Q: The target is an acyl-CoA synthetase from Alphaproteobacteria: MAKLHELAKVIRSKNAGALLLTLDIMFDNEEAYRTVFDSGVLSPRKIASLYNLSDNQVEIIAFEVALAIKITIPRHTTAGSPGDSDVYGAQQHAPLLDLEITSG

The starting nanobody, numbered sequentially along its chain, is: QVQLQESGGGLVQPGGSLRLSCAASGSSISDFIVGWYRQAPGKQREPVAISMRGGGTKYAEPVKGRFTISRDNAQNKVYLQMNSLKPEDTAVYYCWLYGPRTDESSWGQGTQVTVSS

Backbone model:
Amino acid sequence: MAKLHELAKVIRSKNAGALLLTLDIMFDNEEAYRTVFDSGVLSPRKIASLYNLSDNQVEIIAFEVALAIKITIPRHTTAGSPGDSDVYGAQQHAPLLDLEITSG
Amino acid sequence: QVQLQESGGGLVQPGGSLRLSCAASGSSISDFIVGWYRQAPGKQREPVAISMRGGGTKYAEPVKGRFTISRDNAQNKVYLQMNSLKPEDTAVYYCWLYGPRTDESSWGQGTQVTVSS
């Protein structure tokens, strides 16, 4: 069992406009990428559970050539609003760090 | 390049309804997350609603329950049904597309909605 942050080279978040957040997971080798991607753990259901969303609010795109996975979800707090403690969306990847990756 | 043209704005009394339309050309909207933003005089442009490609939606709190975003991928159009309009809904409304694969946005030119007695 490995945690996502142990397999990924980069895990980060950023805004995509005021209503969307992207979560980028980048790998420096194909074996780590295949381990995570083929596990099926990065699914709409799992991401929705981690971020308190519905499955149909989660979009996941794999960039196999770049060894990267991009997740796009709605923000709960609009970027730049008075209640927003993370204006650039750069600090919202934490729920992914300790995600357990199983081999199957 | 995708091009966006909004229509359906106008003057309406409080409590009234309007339906905004956004016609897209140059690409299929099925490849995009779609949304509406608005900008009132002297204020920053703010989000109103989004529709994910998988059908999930999210609304800004001031419009929740009154506004409905929808899309028609076959006609390449995005809609915003606005019910129970209030004077504070007065703004220029902008159609917005976001391509998750390309990380690029496109904006329409805007349509004016004025809610006044």
């Amino acid at each position: 069992m490995a945690k996502l942050h142990e397999l990924a080279k980069v895990i980060r978040s950023k805004n995509a406009g005021a209503l969307l957040l992207t979560l980028d997971i980048m790998f420096d080798n194909e074996e780590a990428y295949r381990t995570v991607f083929d596990s099926g753990v990065l699914s709409p259901r799992k991401i929705a559970s981690l971020y308190n969303l519905s499955d149909n609010q989660v979009e996941i795109i794999a960039f196999e050539v770049a060894l990267a996975i991009k997740i796009t979800i709605p923000r709960h707090t609009t970027a730049g609003s008075p209640g927003d403690s993370d204006v650039y969306g750069a600090q919202q990847h934490a729920p992914l760090l300790d995600l357990e990756i199983t081999s199957g | 390049q995708v091009q966006l043209q909004e229509s359906g704005g106008g003057l309406v009394q409080p409590g009234g309804s309007l339906r905004l339309s956004c016609a897209a050309s140059g690409s299929s909207i099925s490849d995009f997350i779609v949304g509406w933003y608005r900008q009132a005089p002297g204020k920053q442009r703010e989000p109103v609603a989004i529709s994910m490609r998988g059908g999930g939606t999210k609304y800004a709190e001031p419009v929740k329950g009154r506004f409905t975003i929808s899309r028609d991928n076959a006609q390449n159009k995005v809609y915003l049904q606005m019910n129970s309009l209030k004077p504070e809904d007065t703004a220029v409304y902008y159609c917005w597309l976001y391509g998750p694969r390309t990380d690029e946005s496109s904006w329409g030119q805007g349509t004016q909605v004025t809610v006044s007695s």

A: Every structure here, and every gain, loss or tie, is computed rather than measured.

Q: Briefly: G56Q with R101K, and binding?

A: Predicted to be much weaker, with no reliable pose. In the parent sequence, G56 in CDR2 pairs its backbone with the target's N56, and R101 in CDR3 rests on the target's I61 and F63. Either change could be responsible.

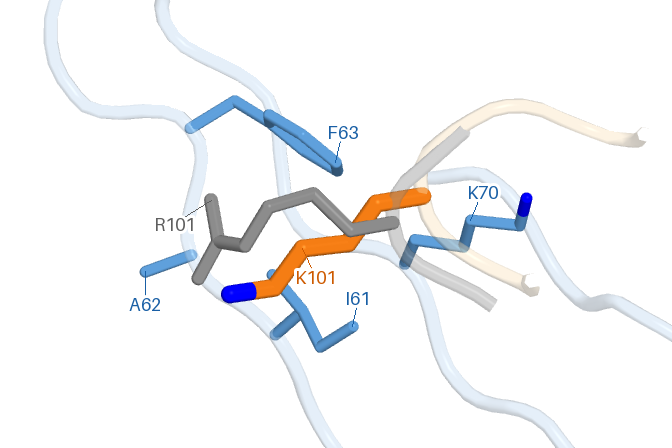
R101K laid onto the parent pose near the target's I61, F63 and K70, with the old side chain gray, the new one orange and target residues blue. Here and below, any dashes link polar atoms that lie close in one sampled model; some don't hold up in repeat predictions, and the text doesn't count them.

Q: Does R53Q make the binder less effective?

A: Yes, it is predicted to be less effective. Glutamine keeps this CDR2 position's packing and backbone hydrogen bond with the target's E59 but loses the salt bridge, so the charge probably helps.

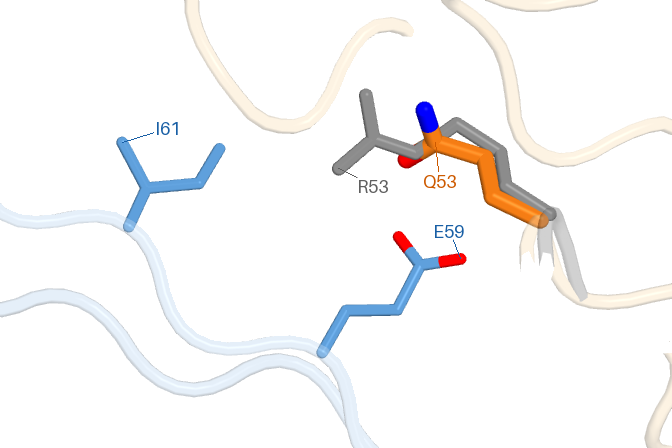
R53Q beside the target's E59 and I61.

Q: Should I33V with Y98F keep, gain or lose binding?

A: It likely loses a great deal, and its placement is uncertain. I33 in CDR1 touches the target's L20 and E59, while Y98 in CDR3 hydrogen-bonds to the target's K70. Valine shortens the first and phenylalanine removes the second's hydroxyl; their effects cannot be separated.

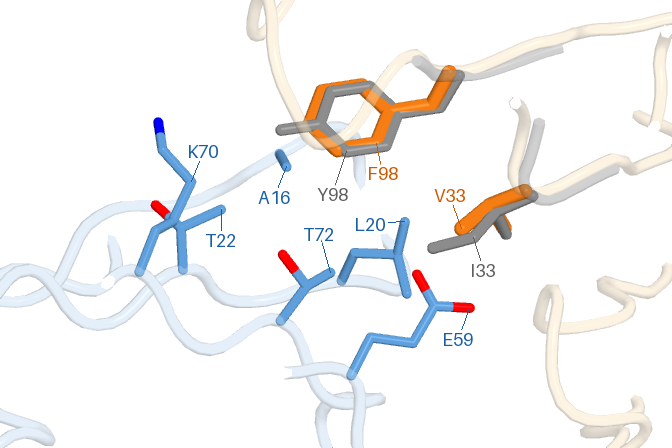
I33V and Y98F near the target's L20, E59 and K70.

Q: Is G54S with G56T bad news?

A: Yes, very bad in the prediction, which finds no dependable pose. The binder's G54 only grazes the target's N56 and E59, while G56 makes the backbone pairing. Replacing both glycines may strain the CDR2 turn.

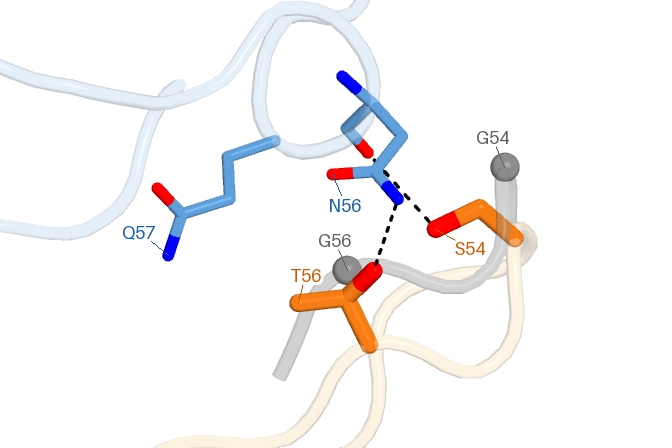
G54S and G56T near the target's N56 and Q57.

Q: What does M52R do to binding?

A: It sharply impairs predicted binding, leaving no convincing pose. M52 in CDR2 nestles among the target's L20, Q57, E59, T72 and P74. A long, charged side chain probably fits that partly nonpolar site poorly, despite the nearby glutamate.

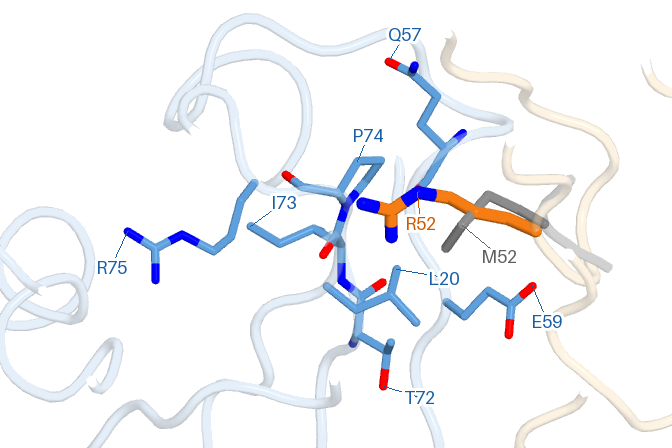
M52R laid onto the parent pose among the target's L20, Q57, E59, T72 and P74.

Q: Is the G54A mutant a less effective binder?

A: No, it is predicted to be more effective. Where glycine hardly made contact, alanine rests against the target's N56 and forms a backbone hydrogen bond to E59. One methyl group seems to settle the turn. This becomes the parent sequence.

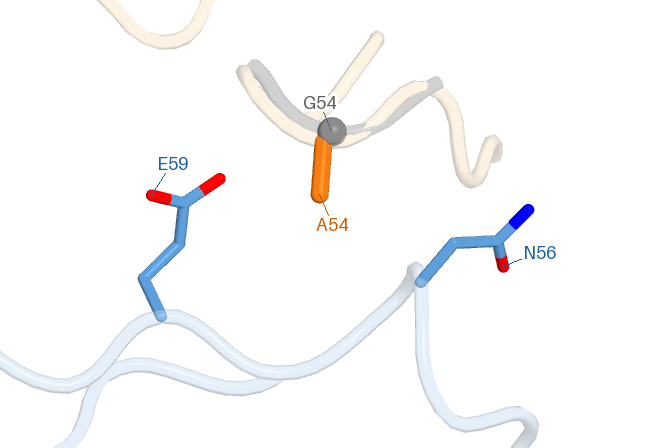
G54A beside the target's N56 and E59.

Q: Would M52T with T57S gain, lose or hold binding?

A: A large loss is expected, without a trustworthy pose. Threonine probably cannot span methionine's contacts with the target's L20, Q57, E59 and P74. The binder's T57 bonds to the target's Q57 through its backbone, which serine could also do, but neither change is isolated.

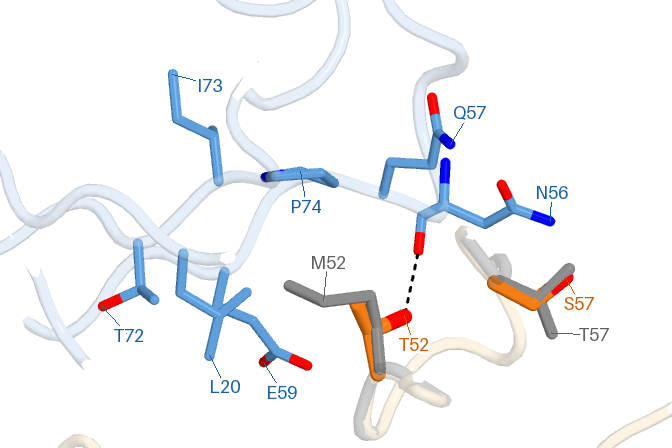
M52T and T57S near the target's L20, Q57, E59 and P74.

Q: Is I50Y bad for binding?

A: Yes, predicted binding falls steeply and the pose is unresolved. I50 in CDR2 lies against the target's L19 and L20, where a rigid aromatic ring is probably too bulky.

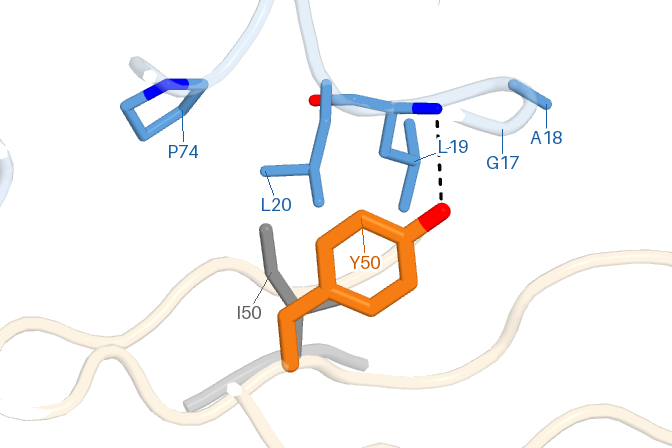
I50Y beside the target's G17, A18, L19 and L20.

Q: Briefly: K58E with P100I?

A: Predicted binding improves. In CDR3, isoleucine keeps proline's contact with the target's I61 and its backbone bond to K70, and also reaches T72. In CDR2, glutamate still touches the target's P74 but gives up lysine's bonds to the R75 and H76 backbone. The binder's Y98 also loses its bond to K70. The extra packing may outweigh these losses, though neither change is tested alone. Both join the parent sequence.

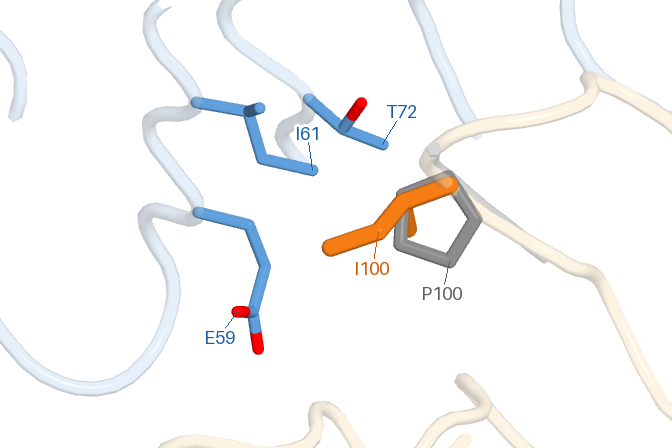
P100I near the target's E59, I61 and T72.

Q: Does I33V with I100T weaken the binder?

A: Yes, it is modelled as weaker. Valine still touches the target's L20. Threonine gains a hydrogen bond to the target's E59 but leaves I61, and the binder's A54 loses its bond to E59. The new polar contact apparently does not repay those losses.

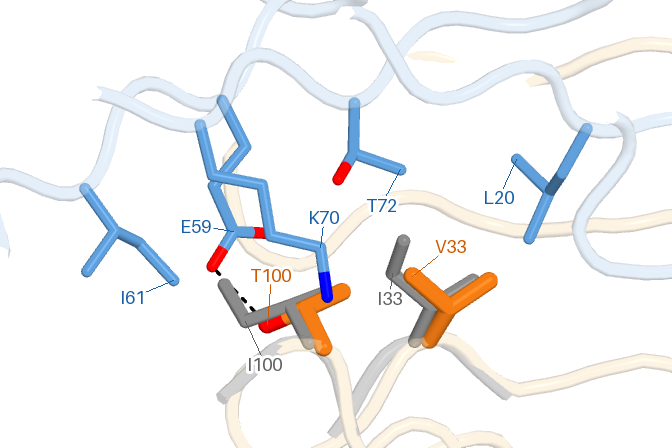
I33V and I100T near the target's L20, E59, I61 and T72.

Q: Is G56V expected to keep, gain or lose binding?

A: It is expected to lose heavily, with no clear pose. This time the glycine changes alone, suggesting that its backbone pairing with the target's N56 needs glycine's flexibility or small size.

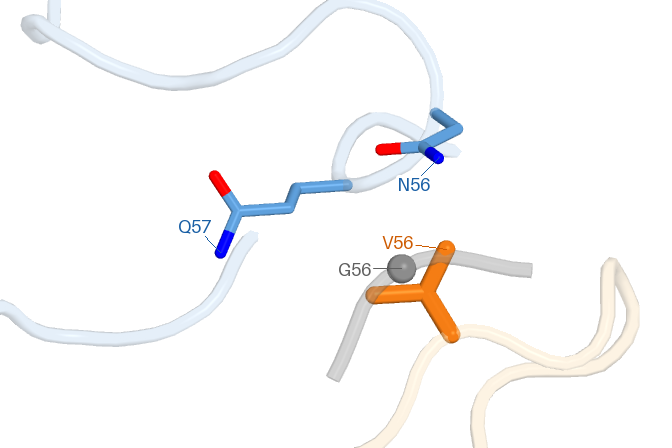
G56V beside the target's N56 and Q57.

Q: Is A54F with R101S bad news?

A: Yes, the predicted loss is severe and the placement unreliable. Phenylalanine may crowd the spot where alanine meets the target's N56, while serine is probably too short to cover I61 and F63 as arginine does.

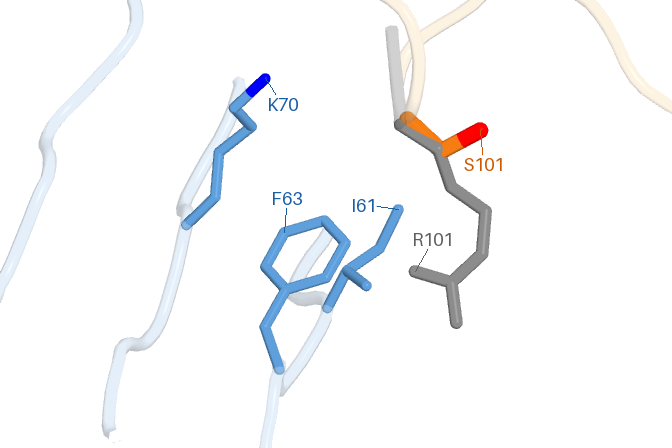
R101S near the target's I61, F63 and K70.

Q: And binding with G56L and R101D?

A: Greatly impaired in the prediction, with no credible pose. The glycine facing the target's N56 is replaced again, and a short acid succeeds the arginine lying on I61 and F63. Losing the glycine could suffice, so this says little about R101.

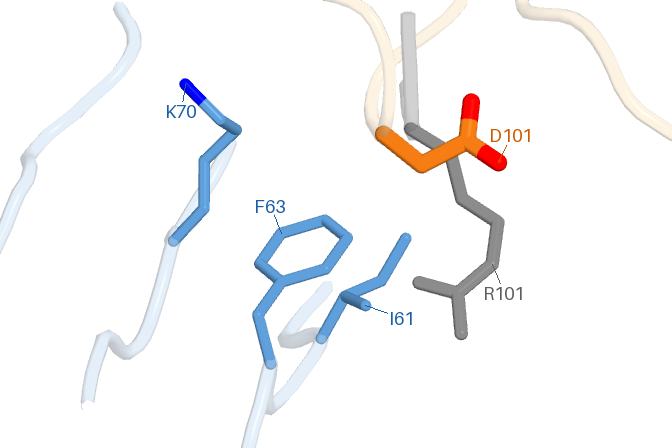
R101D near the target's I61, F63 and K70.

Q: Does R53Y with E58R reduce effectiveness?

A: Yes, greatly, by prediction, and no pose is convincing. Tyrosine cannot make arginine's salt bridge with the target's E59. The new arginine replaces a glutamate touching the target's P74, and its share of the loss is unknown.

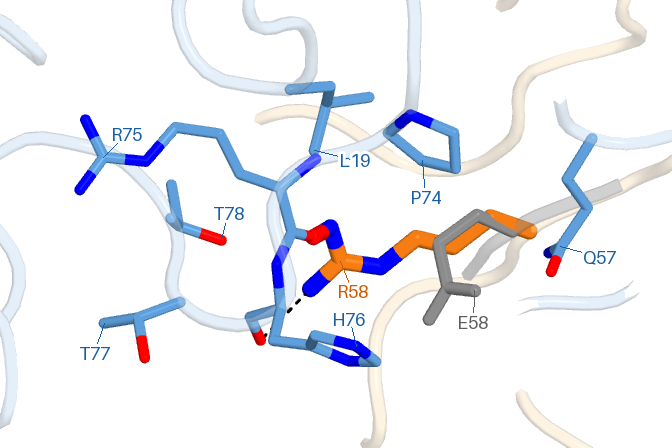
E58R near the target's P74, R75 and H76.

Q: Should E58D with I100H hold, gain or lose binding?

A: It likely loses much of it. Aspartate still touches the target's P74. Histidine keeps isoleucine's contacts, adds packing on the target's E59 and K70, and hydrogen-bonds to T72. The binder's A54 loses its bond to E59, but the contacts do not explain so large a drop.

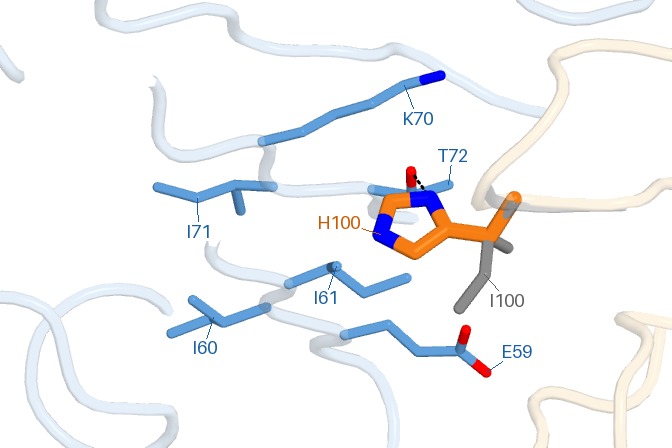
I100H among the target's E59, I61, K70 and T72.

Q: Is I50E with D103N bad for binding?

A: No, the prediction is good news. Like isoleucine, glutamate lies against the target's L19 and L20, and it adds hydrogen bonds to the backbone of A18, L19 and L20. Backbone NH groups in a loop can cradle a carboxylate, which may explain the gain. In CDR3, asparagine trades aspartate's salt bridges with the target's K14 and K70 for packing on K14 and a hydrogen bond to K70. Contacts also shift around the binder's M52 and R53. Credit cannot be divided, and both changes enter the parent sequence.

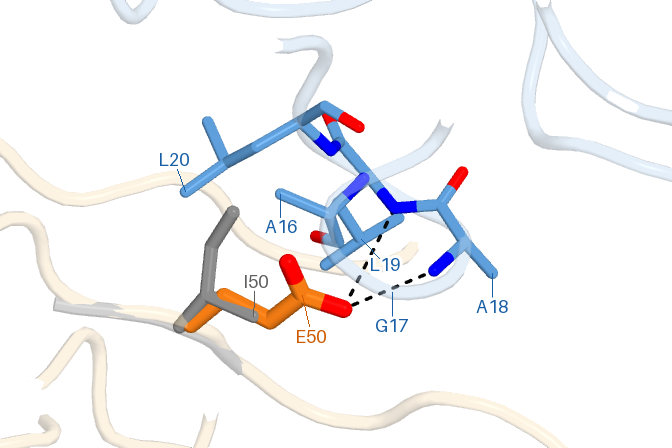
I50E beside the target's G17, A18, L19 and L20, with the old binder laid onto the new pose.

Q: Is I33Y with I100A less effective?

A: Yes, predicted binding is weaker. Tyrosine leaves the target's L20 for A16, T22 and T72, hydrogen-bonding to the last. Alanine keeps the backbone bond to the target's K70 but loses isoleucine's packing on F63 and K70, and the binder's R101 loses its own bond to K70. Reduced nonpolar contact is a plausible cause.

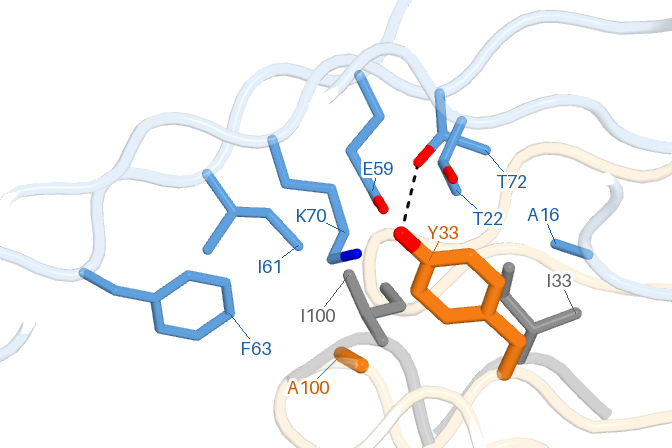
I33Y and I100A near the target's A16, T22, F63, K70 and T72.

Q: Would W96L keep, gain or lose binding?

A: It likely keeps about the same, so the parent sequence stays. Tryptophan in CDR3 covers the target's A16 and G17, whereas leucine only brushes G17. The binder's E50 loses its bond to L20, while Y98 picks up contact with the target's N15. The large ring seems dispensable.

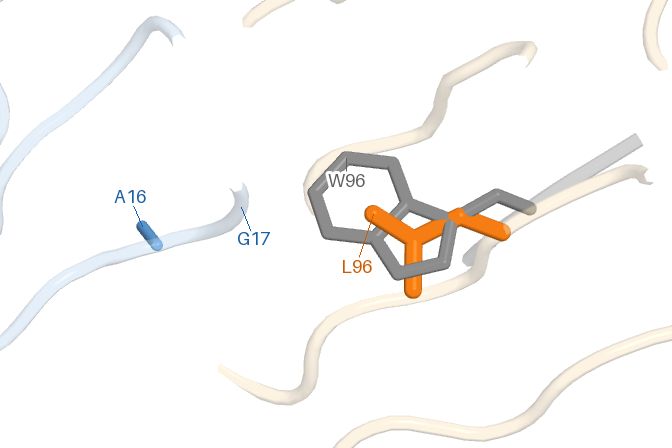
W96L beside the target's A16 and G17.

Q: Which design is best overall?

A: The one carrying I50E, G54A, K58E, P100I and D103N. It is predicted to bind far better than the start, with moderate confidence in its interface: QVQLQESGGGLVQPGGSLRLSCAASGSSISDFIVGWYRQAPGKQREPVAESMRAGGTEYAEPVKGRFTISRDNAQNKVYLQMNSLKPEDTAVYYCWLYGIRTNESSWGQGTQVTVSS

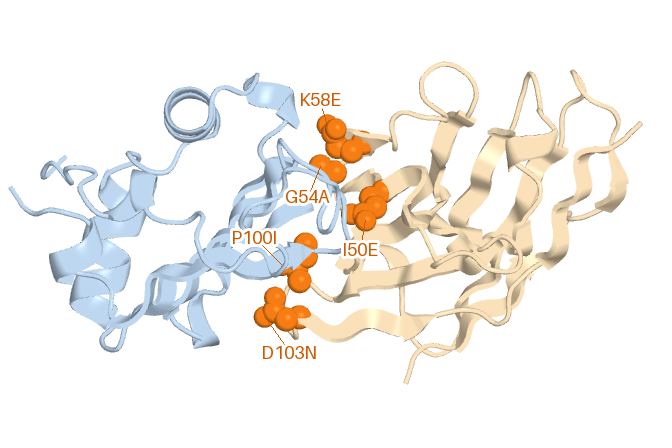
The final complex, with the target pale blue, the binder pale orange and the changed side chains as orange spheres.

Q: What does this target want from a binder?

A: The predictions favor a glutamate at binder position 50, bonding to the backbone of the target's A18 to L20 loop, with framework residues Y37 and P47 alongside. They favor nonpolar side chains, I33 and M52, on the target's L20, and a compact CDR2 turn with A54 and G56. R53 is preferred near the target's E59, though its salt bridge is absent from the final model.

In CDR3, they favor isoleucine at 100 against the target's F63 and K70, with Y98, R101 and N103 completing the contact. The evidence for these, and for E50, E58 and I33, comes only from paired changes. Position 96 tolerates leucine.

The predictions argue against an aromatic ring at 50, arginine at 52, losing the charge at 53 and replacing G56. Less certainly, they disfavor small or polar residues at 100, even when these add a hydrogen bond.